# A nanobody on a phenylalanine-rich face: substitutions at the interface

The chemical problem here was a mixed surface. The target, an aminotransferase class I/II-fold pyridoxal phosphate-dependent enzyme from Clostridium innocuum, offered several phenylalanines on helices and loops, and close beside them a lysine, a glutamine, a glutamate and stretches of exposed backbone. A binder had to cover the greasy rings and still satisfy the polar groups. The sequence below may be only one domain of the enzyme.

Everything that follows, contacts and outcomes alike, is a structure prediction model's opinion of the interface; nothing was measured at the bench.

The target sequence: MDGGEGLAEGFEPLHQCQQKTAQHYLKTQLPELHAVESQATYLLWIDCHVLHPFVDQFCDFLHKEHGLLVSKGSAYGKSGEDFIRINIACPNALMRTGLKRLSKGYRAFTKQFSECR

The starting binder, a nanobody: QVQLVESGGGPVEAGGSLRLSCAASGRTSRIYAMAWFRQAPGKEREFLSVLLASVGLTSIADSVKGRFTMSRDPAKITVYLQMNGLKPEDTAVYYCAAIRRLSQSPSPDPSEYDDWGQGTQVTVSS

The two are predicted to dock like this:
Amino acid sequence: MDGGEGLAEGFEPLHQCQQKTAQHYLKTQLPELHAVESQATYLLWIDCHVLHPFVDQFCDFLHKEHGLLVSKGSAYGKSGEDFIRINIACPNALMRTGLKRLSKGYRAFTKQFSECR
Amino acid sequence: QVQLVESGGGPVEAGGSLRLSCAASGRTSRIYAMAWFRQAPGKEREFLSVLLASVGLTSIADSVKGRFTMSRDPAKITVYLQMNGLKPEDTAVYYCAAIRRLSQSPSPDPSEYDDWGQGTQVTVSS
């Protein structure tokens, strides 16, 4: 029996808890967008291919109309063009506010034609 | 279902201009995006442009950028394709298409579009 390294881990780092919270929110409130499965960073990657080819414009819309700044995945090459990145290294309440703004912005950006307005 | 009717096609001399219209009727309150495609004889349908209903943003294919412009009538569910500097290579049947569901992407892939018009012929003489 060798001395195992697996006994060193006593609790999950804070960024992993924030990741799980954000992923749950997206699965329940924004199922059209898909969080990339990652447990190790303060960065949340979201697959927005359902908005192609308007993902960069969605980012601009979020910033301008909803006060939410996200990183454009297109800045990381063509393979990232349908992704956005959100920094969740912040207090939980601020993270939840940002997720609510993302949800509201998505619904406004994808609103169908309406004769009532 | 949404009914789409294209109009404004016809013969035109090279270098000329045409404006195509697509009027939508039926369940138009459910339209997420509208697009223009064309199909030349013996070729597959080619994406030209798409417009998002909510914000009026457009995307246009590189092959026609600078010559074709898509727009909408703010009072109606009608979209337009303004075509300038027409070439014989632009001869095709032009189709209007619509997306109703948010699970579908407003992309160049014609399989994303559920509703199609019958098309209008554009013939550009040299």

Numbering ran sequentially along each chain. The binder's CDR2 held the greasy center: V50, L52, V55, L57 and S59 lay against target residues F54, Q57, F61 and F109. CDR1 and the tip of CDR3 reached target residues T110 to E115, while S105 and P106, later in CDR3, met V50, H52 and F54 of the target. Each variant was compared with the incumbent, the best design so far.

## S59M

The first substitution fell late in CDR2. S59, a small polar residue, rested against F54 of the target. The change put a long, greasy methionine there.

Taken alone, the S59M variant was predicted to bind the target far less tightly than the incumbent, so the starting design stayed. The model gave no reliable placement for M59, so there were no new contacts to read. A likely reason is size: the larger side chain may not have fitted where serine did.

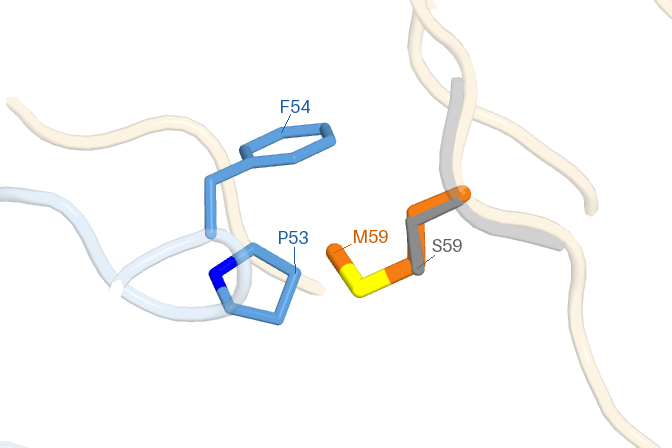
S59M, with the variant laid onto the earlier design's pose: old side chain in gray, new one in orange, target residues P53 and F54 in blue. Throughout, dashed lines are the polar contacts of just the one model drawn; the discussion ignores those that don't recur across predictions.

## S103I

Next came CDR3. S103 sat at the edge of the interface, making only slight contact with the target's V50. Isoleucine replaced a small hydroxyl with a branched hydrocarbon.

With this binder edited by S103I, the prediction was that it would bind the target far less strongly. The incumbent was kept. Once again the model could not settle on an interface. The old contact was too slight to explain so large a drop; the swap from polar to greasy is a suspect, but no more than that.

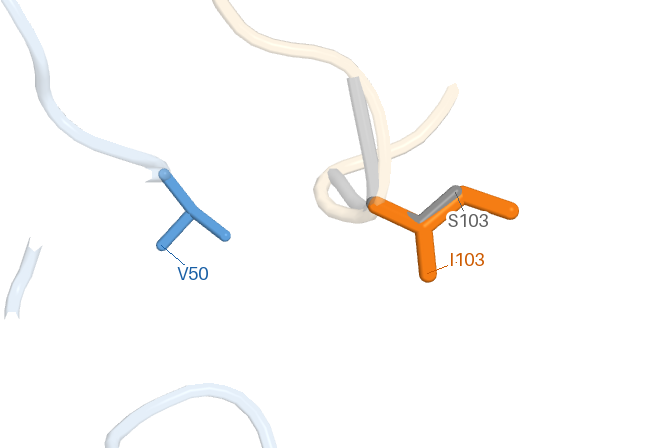
S103I, shown with target residue V50.

## Y32D

Y32, in CDR1, laid its aromatic ring against T110 of the target. Aspartate took away the ring and brought in a negative charge.

Had Y32D gone ahead, the incumbent would have been much the better binder of the target, by the model's reckoning. It remained in place. D32 had no trustworthy position against the target. Two things changed at once, the lost ring and the added charge, and this variant alone could not say which mattered more.

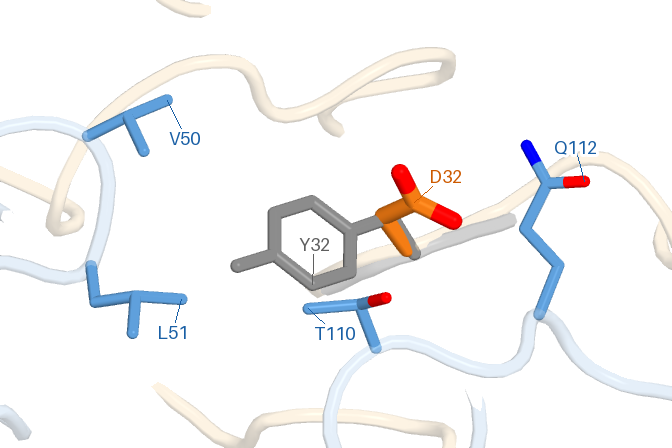
Y32D, with the variant laid onto the earlier design's pose, shown with target residues V50, L51, T110 and Q112.

## L102N

L102, in CDR3, also lay against T110. Asparagine is of similar size but polar, so this substitution traded a greasy contact for one that could hydrogen bond.

Here is what L102N was predicted to do to this binder: it raised affinity. The variant became the new incumbent. N102 stayed against T110 and its side chain gained a hydrogen bond to that residue's backbone. Elsewhere, the backbone of binder residue T58 picked up a hydrogen bond to Q57 of the target, while S54 lost its side-chain bond to the backbone of F109. The likely reason is that a polar side chain suited the polar surroundings at T110 better than leucine had.

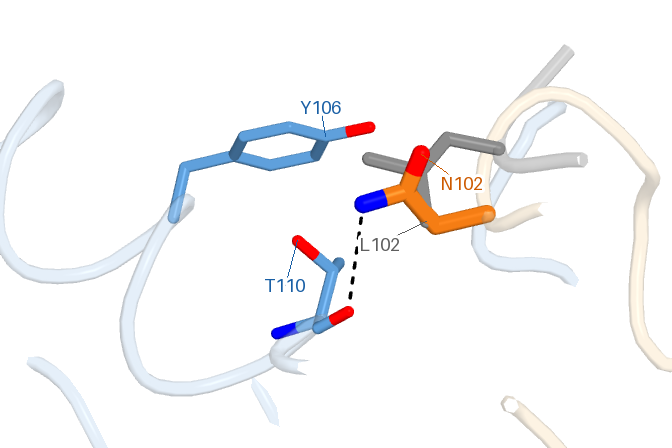
L102N, shown with target residues Y106 and T110.

## P106W

P106, further along CDR3, nestled against H52 and F54 of the target. Tryptophan offered a much larger aromatic surface to the same neighbors.

Taken alone, the P106W variant was expected to bind the target far less tightly than the incumbent, which therefore carried on. No dependable interface came back for W106. More aromatic surface was evidently no help in the model, and the sheer bulk of tryptophan in a spot that held a compact proline is the probable cause.

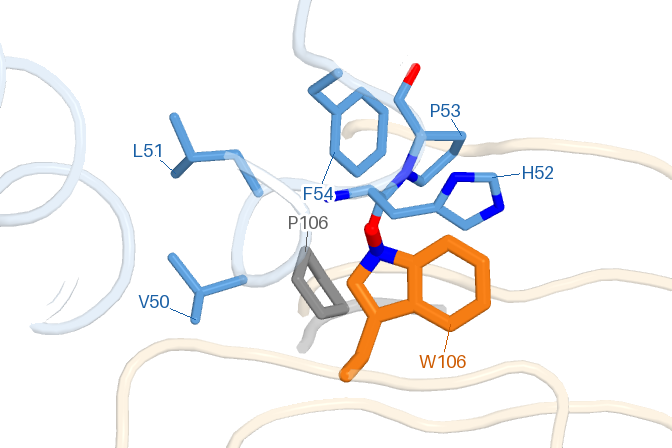
P106W, shown with target residues V50, L51, H52, P53 and F54.

## L52V

L52 belonged to the greasy center of CDR2, touching both F54 and F109 of the target. Valine is just as hydrophobic in kind, only shorter.

With this binder edited by L52V, the prediction was that it would bind the target far less strongly. The incumbent held its place. The model lost confidence in how the variant docked. Since the character of the side chain hardly changed, its reduced size is the natural inference: valine may have been too small to cover both phenylalanines.

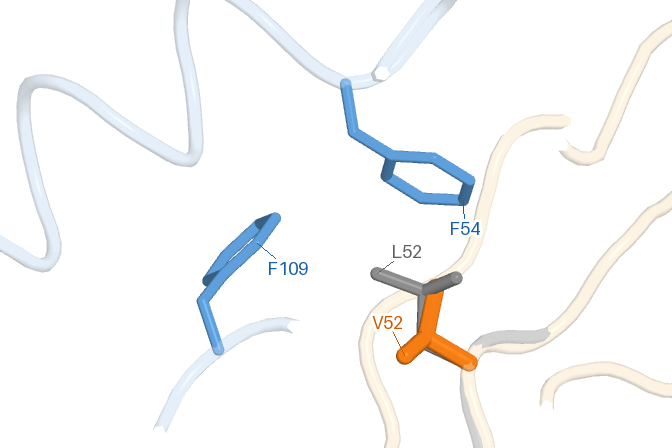
L52V, with the variant laid onto the earlier design's pose, shown with target residues F54 and F109.

## S54G with N102S

This variant carried two substitutions. S54, in CDR2, lay against K111 of the target, and glycine removed its side chain altogether. N102 was the asparagine adopted earlier, bonded to the backbone of T110 and resting against that residue; serine kept a polar group but made it smaller.

Had S54G and N102S gone ahead together, the incumbent would have been outperformed as a binder of the target, according to the model. The pair was carried forward. G54 kept only light contact with K111, Q112 and F113. S102 still lay against T110, though without the hydrogen bond. So that bond was not essential to a better prediction. The two changes came together, and nothing here divided the credit between them.

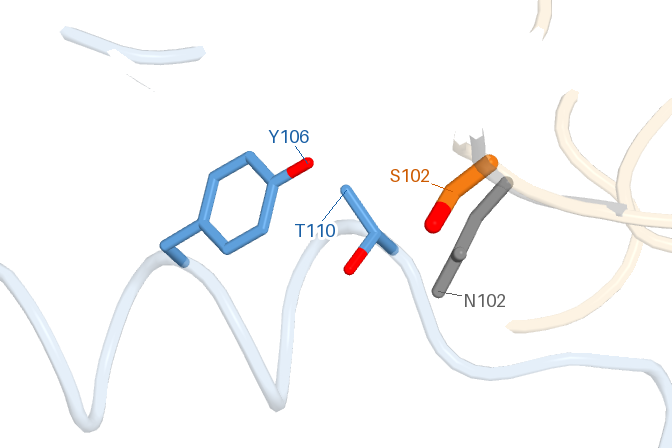
N102S, shown with target residues Y106 and T110.

## Y32T

Back to CDR1, where Y32 still covered T110. Threonine kept a hydroxyl but had no ring, and this time no charge was added.

Here is what Y32T was predicted to do to this binder: it lowered affinity, and by a wide margin. The incumbent stayed. T32 had no credible pose to inspect. Because the neutral threonine fared as badly as the charged aspartate had, the missing aromatic ring became the simpler explanation for both.

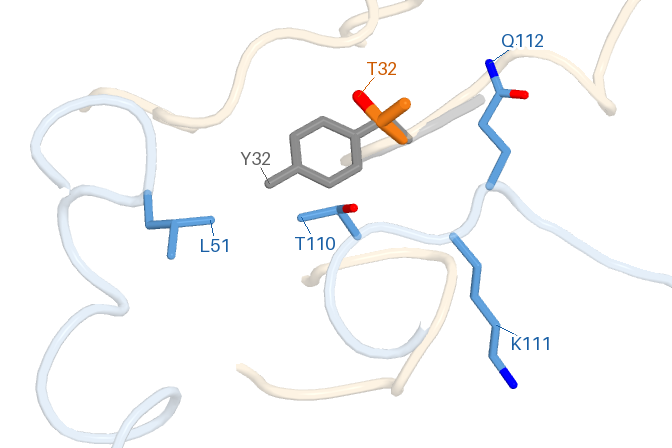
Y32T, with the variant laid onto the earlier design's pose, shown with target residues L51, T110, K111 and Q112.

## Y32S with R101K

Two substitutions again. Y32, against T110, became the small polar serine. R101, in CDR3, which only grazed Q112 of the target, became lysine, keeping its positive charge.

Taken together, Y32S and R101K were predicted to leave the binder holding the target far less tightly than the incumbent, which was retained. Neither new residue could be placed with confidence. The loss of the tyrosine ring fits the pattern at position 32, but the lysine's share could not be separated out.

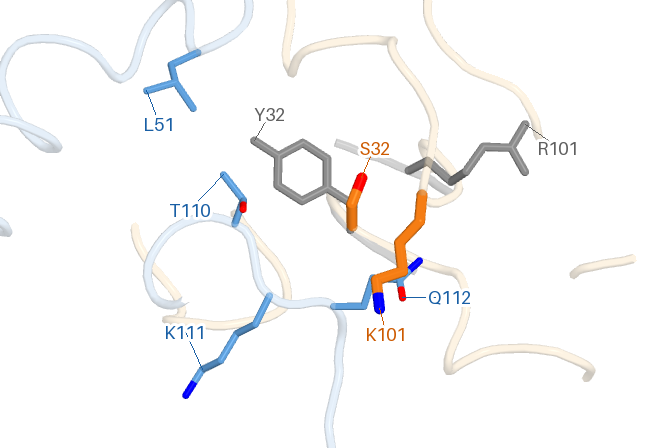
Y32S with R101K, with the variant laid onto the earlier design's pose, shown with target residues L51, T110, K111 and Q112.

## R100D with S107N

Both of these substitutions lay in CDR3. R100 made a hydrogen bond from its backbone to Q112 of the target, and aspartate reversed its charge. S107 lightly touched H52 and P53, and asparagine was a somewhat larger polar replacement.

With this binder edited by R100D and S107N, the prediction was that it would bind the target far less strongly. The incumbent went on unchanged. D100 no longer held onto the target, N107 kept a faint touch on H52, and S102 came away from T110. The charge reversal at position 100 is the more drastic change and may have disturbed the loop, but the pair was never split.

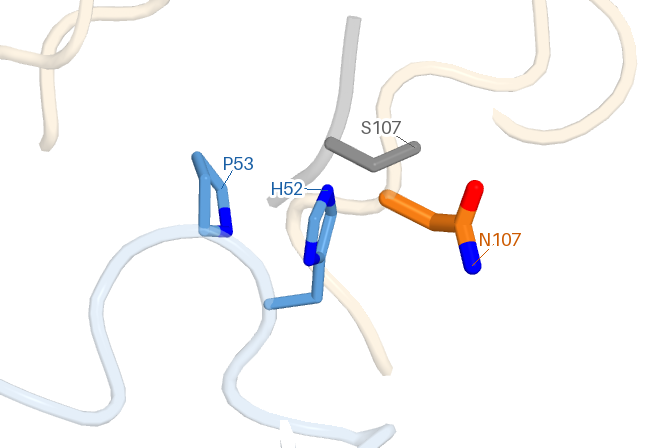
S107N, shown with target residues H52 and P53.

## A53M

A53, in CDR2, made a small greasy contact with F113 of the target. Methionine extended that contact with a long, flexible, hydrophobic side chain.

Had A53M gone ahead, the incumbent would have been outperformed as a binder of the target, in the model's view. The variant took over as incumbent. M53 kept its place against F113. Nearby, the binder's R30 added a hydrogen bond to Q112 and lay against it, and framework residue I77 reached S114. The likely reason is the larger nonpolar surface offered to an aromatic ring.

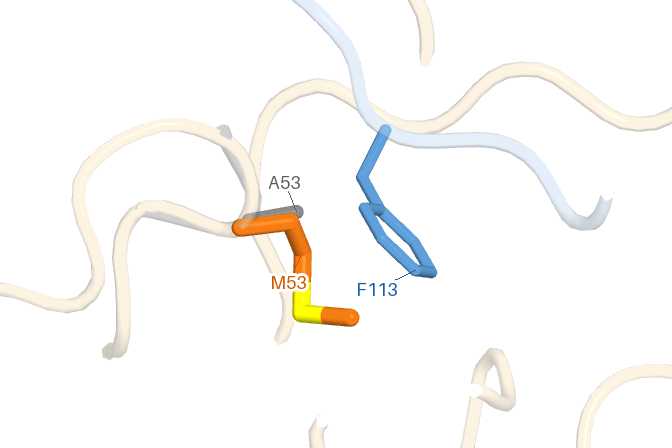
A53M, shown with target residue F113.

## S103R

S103 returned, still just brushing the target's V50. Arginine was long and positively charged, where the earlier isoleucine had been greasy.

Here is what S103R was predicted to do to this binder: it kept affinity about unchanged. The incumbent was retained. R103 met V50 as lightly as serine had. Position 103 therefore seemed to tolerate a big side chain when it was polar, so size alone would not account for the poor showing of isoleucine.

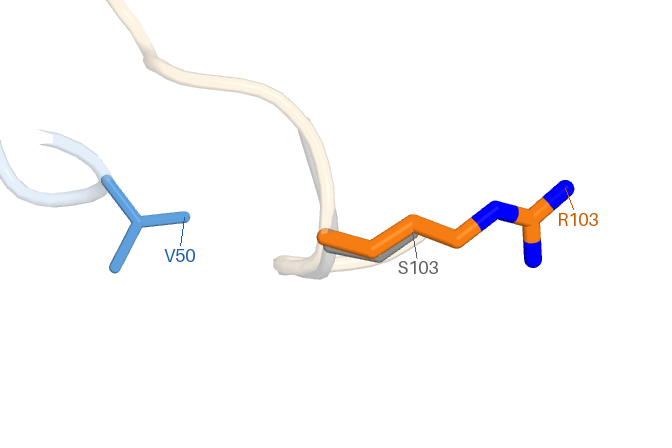
S103R, shown with target residue V50.

## R101L

R101 grazed Q112 of the target. Leucine removed the positive charge and left a shorter, greasy side chain, with no second substitution to confuse matters.

Taken alone, the R101L variant was predicted to bind the target far less tightly than the incumbent, which stayed in place. The model offered no firm interface for L101. So slight a contact does not explain so large a loss. The missing charge may have mattered, perhaps through the shape of the loop itself.

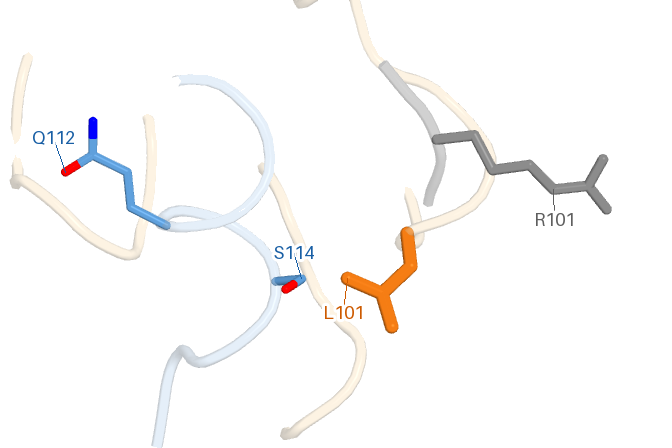
R101L, shown with target residues Q112 and S114.

## R30P with P108R

This pair joined CDR1 to CDR3. R30 had two hydrogen bonds to Q112 of the target, one from its backbone and one from its side chain, and also lay against it. Proline offered neither the charge nor the reach. P108, which touched H52 only lightly, became arginine.

With this binder edited by R30P and P108R, the prediction was that it would bind the target about as strongly as before. The incumbent was kept. P30 still rested against Q112 but lost both hydrogen bonds, R108 made no lasting contact, and I77 let go of S114. The contacts alone would have suggested a loss. Either those bonds counted for little in the model, or one substitution offset the other.

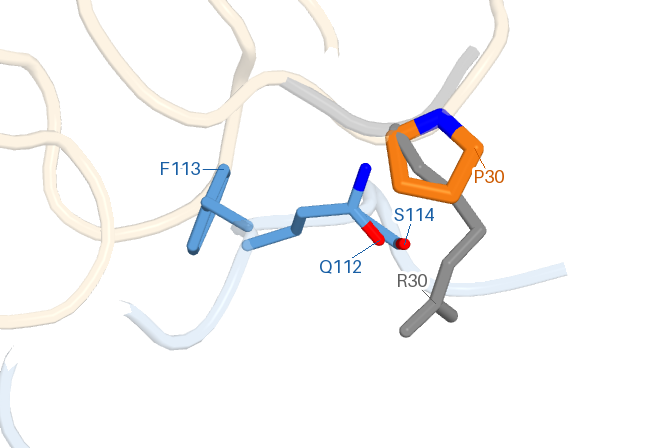
R30P, shown with target residues Q112, F113 and S114.

## V55S

V55, in CDR2, sat against two target phenylalanines, F61 and F109. Serine was similar in size but polar.

Had V55S gone ahead, the incumbent would have been the better binder of the target, as the model saw it. The incumbent stayed. S55 kept no stable contact with the target. The probable reason is polarity: a hydroxyl is a poor partner for two aromatic rings.

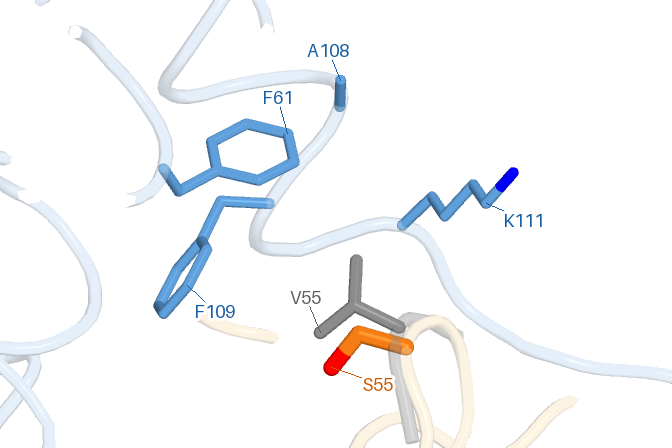
V55S, shown with target residues F61, A108, F109 and K111.

## The design that remained

The overall best was the A53M variant, which also carried S54G and a serine at position 102 in place of the original leucine. It was predicted to bind far better than the starting design, with a confidently modelled interface.

The final binder: QVQLVESGGGPVEAGGSLRLSCAASGRTSRIYAMAWFRQAPGKEREFLSVLLMGVGLTSIADSVKGRFTMSRDPAKITVYLQMNGLKPEDTAVYYCAAIRRSSQSPSPDPSEYDDWGQGTQVTVSS

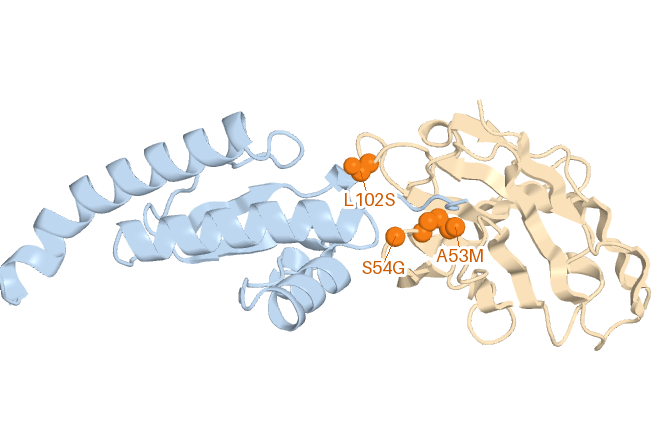
The whole final complex, target in pale blue and binder in pale orange, with the side chains that differ from the start as orange spheres.

## What this target wants from a binder

The predictions favor a greasy CDR2 set against the target's phenylalanines. Position 52 wanted leucine's full size, since even valine fell far short. Position 55 wanted a hydrophobic side chain rather than serine. Position 53 gained from methionine's longer reach over F113. Position 59, though beside F54, favored small serine over methionine, so adding grease everywhere is not the lesson.

In CDR1, tyrosine at position 32 looked essential: aspartate, threonine and, alongside a second change, serine all did far worse. An aromatic ring over T110 is the safest reading, although no other aromatic was tried.

In CDR3, position 102 favored small or medium polar residues near T110, with asparagine better than leucine, and serine better still when paired with S54G. Position 106 favored compact proline over tryptophan. Position 103 accepted serine or arginine but not isoleucine. Arginine was worth keeping at position 101, where leucine failed, and probably at 100, where aspartate was tested only alongside another change.

The things to avoid, then, are bulk at 59 and 106, lost greasy surface at 52 and 55, and a missing ring at 32. Contact lists also deserve some caution: the hydrogen bonds of R30 disappeared at no predicted cost in a paired variant, while R101, which hardly met the target, could not be swapped for leucine without a large predicted loss.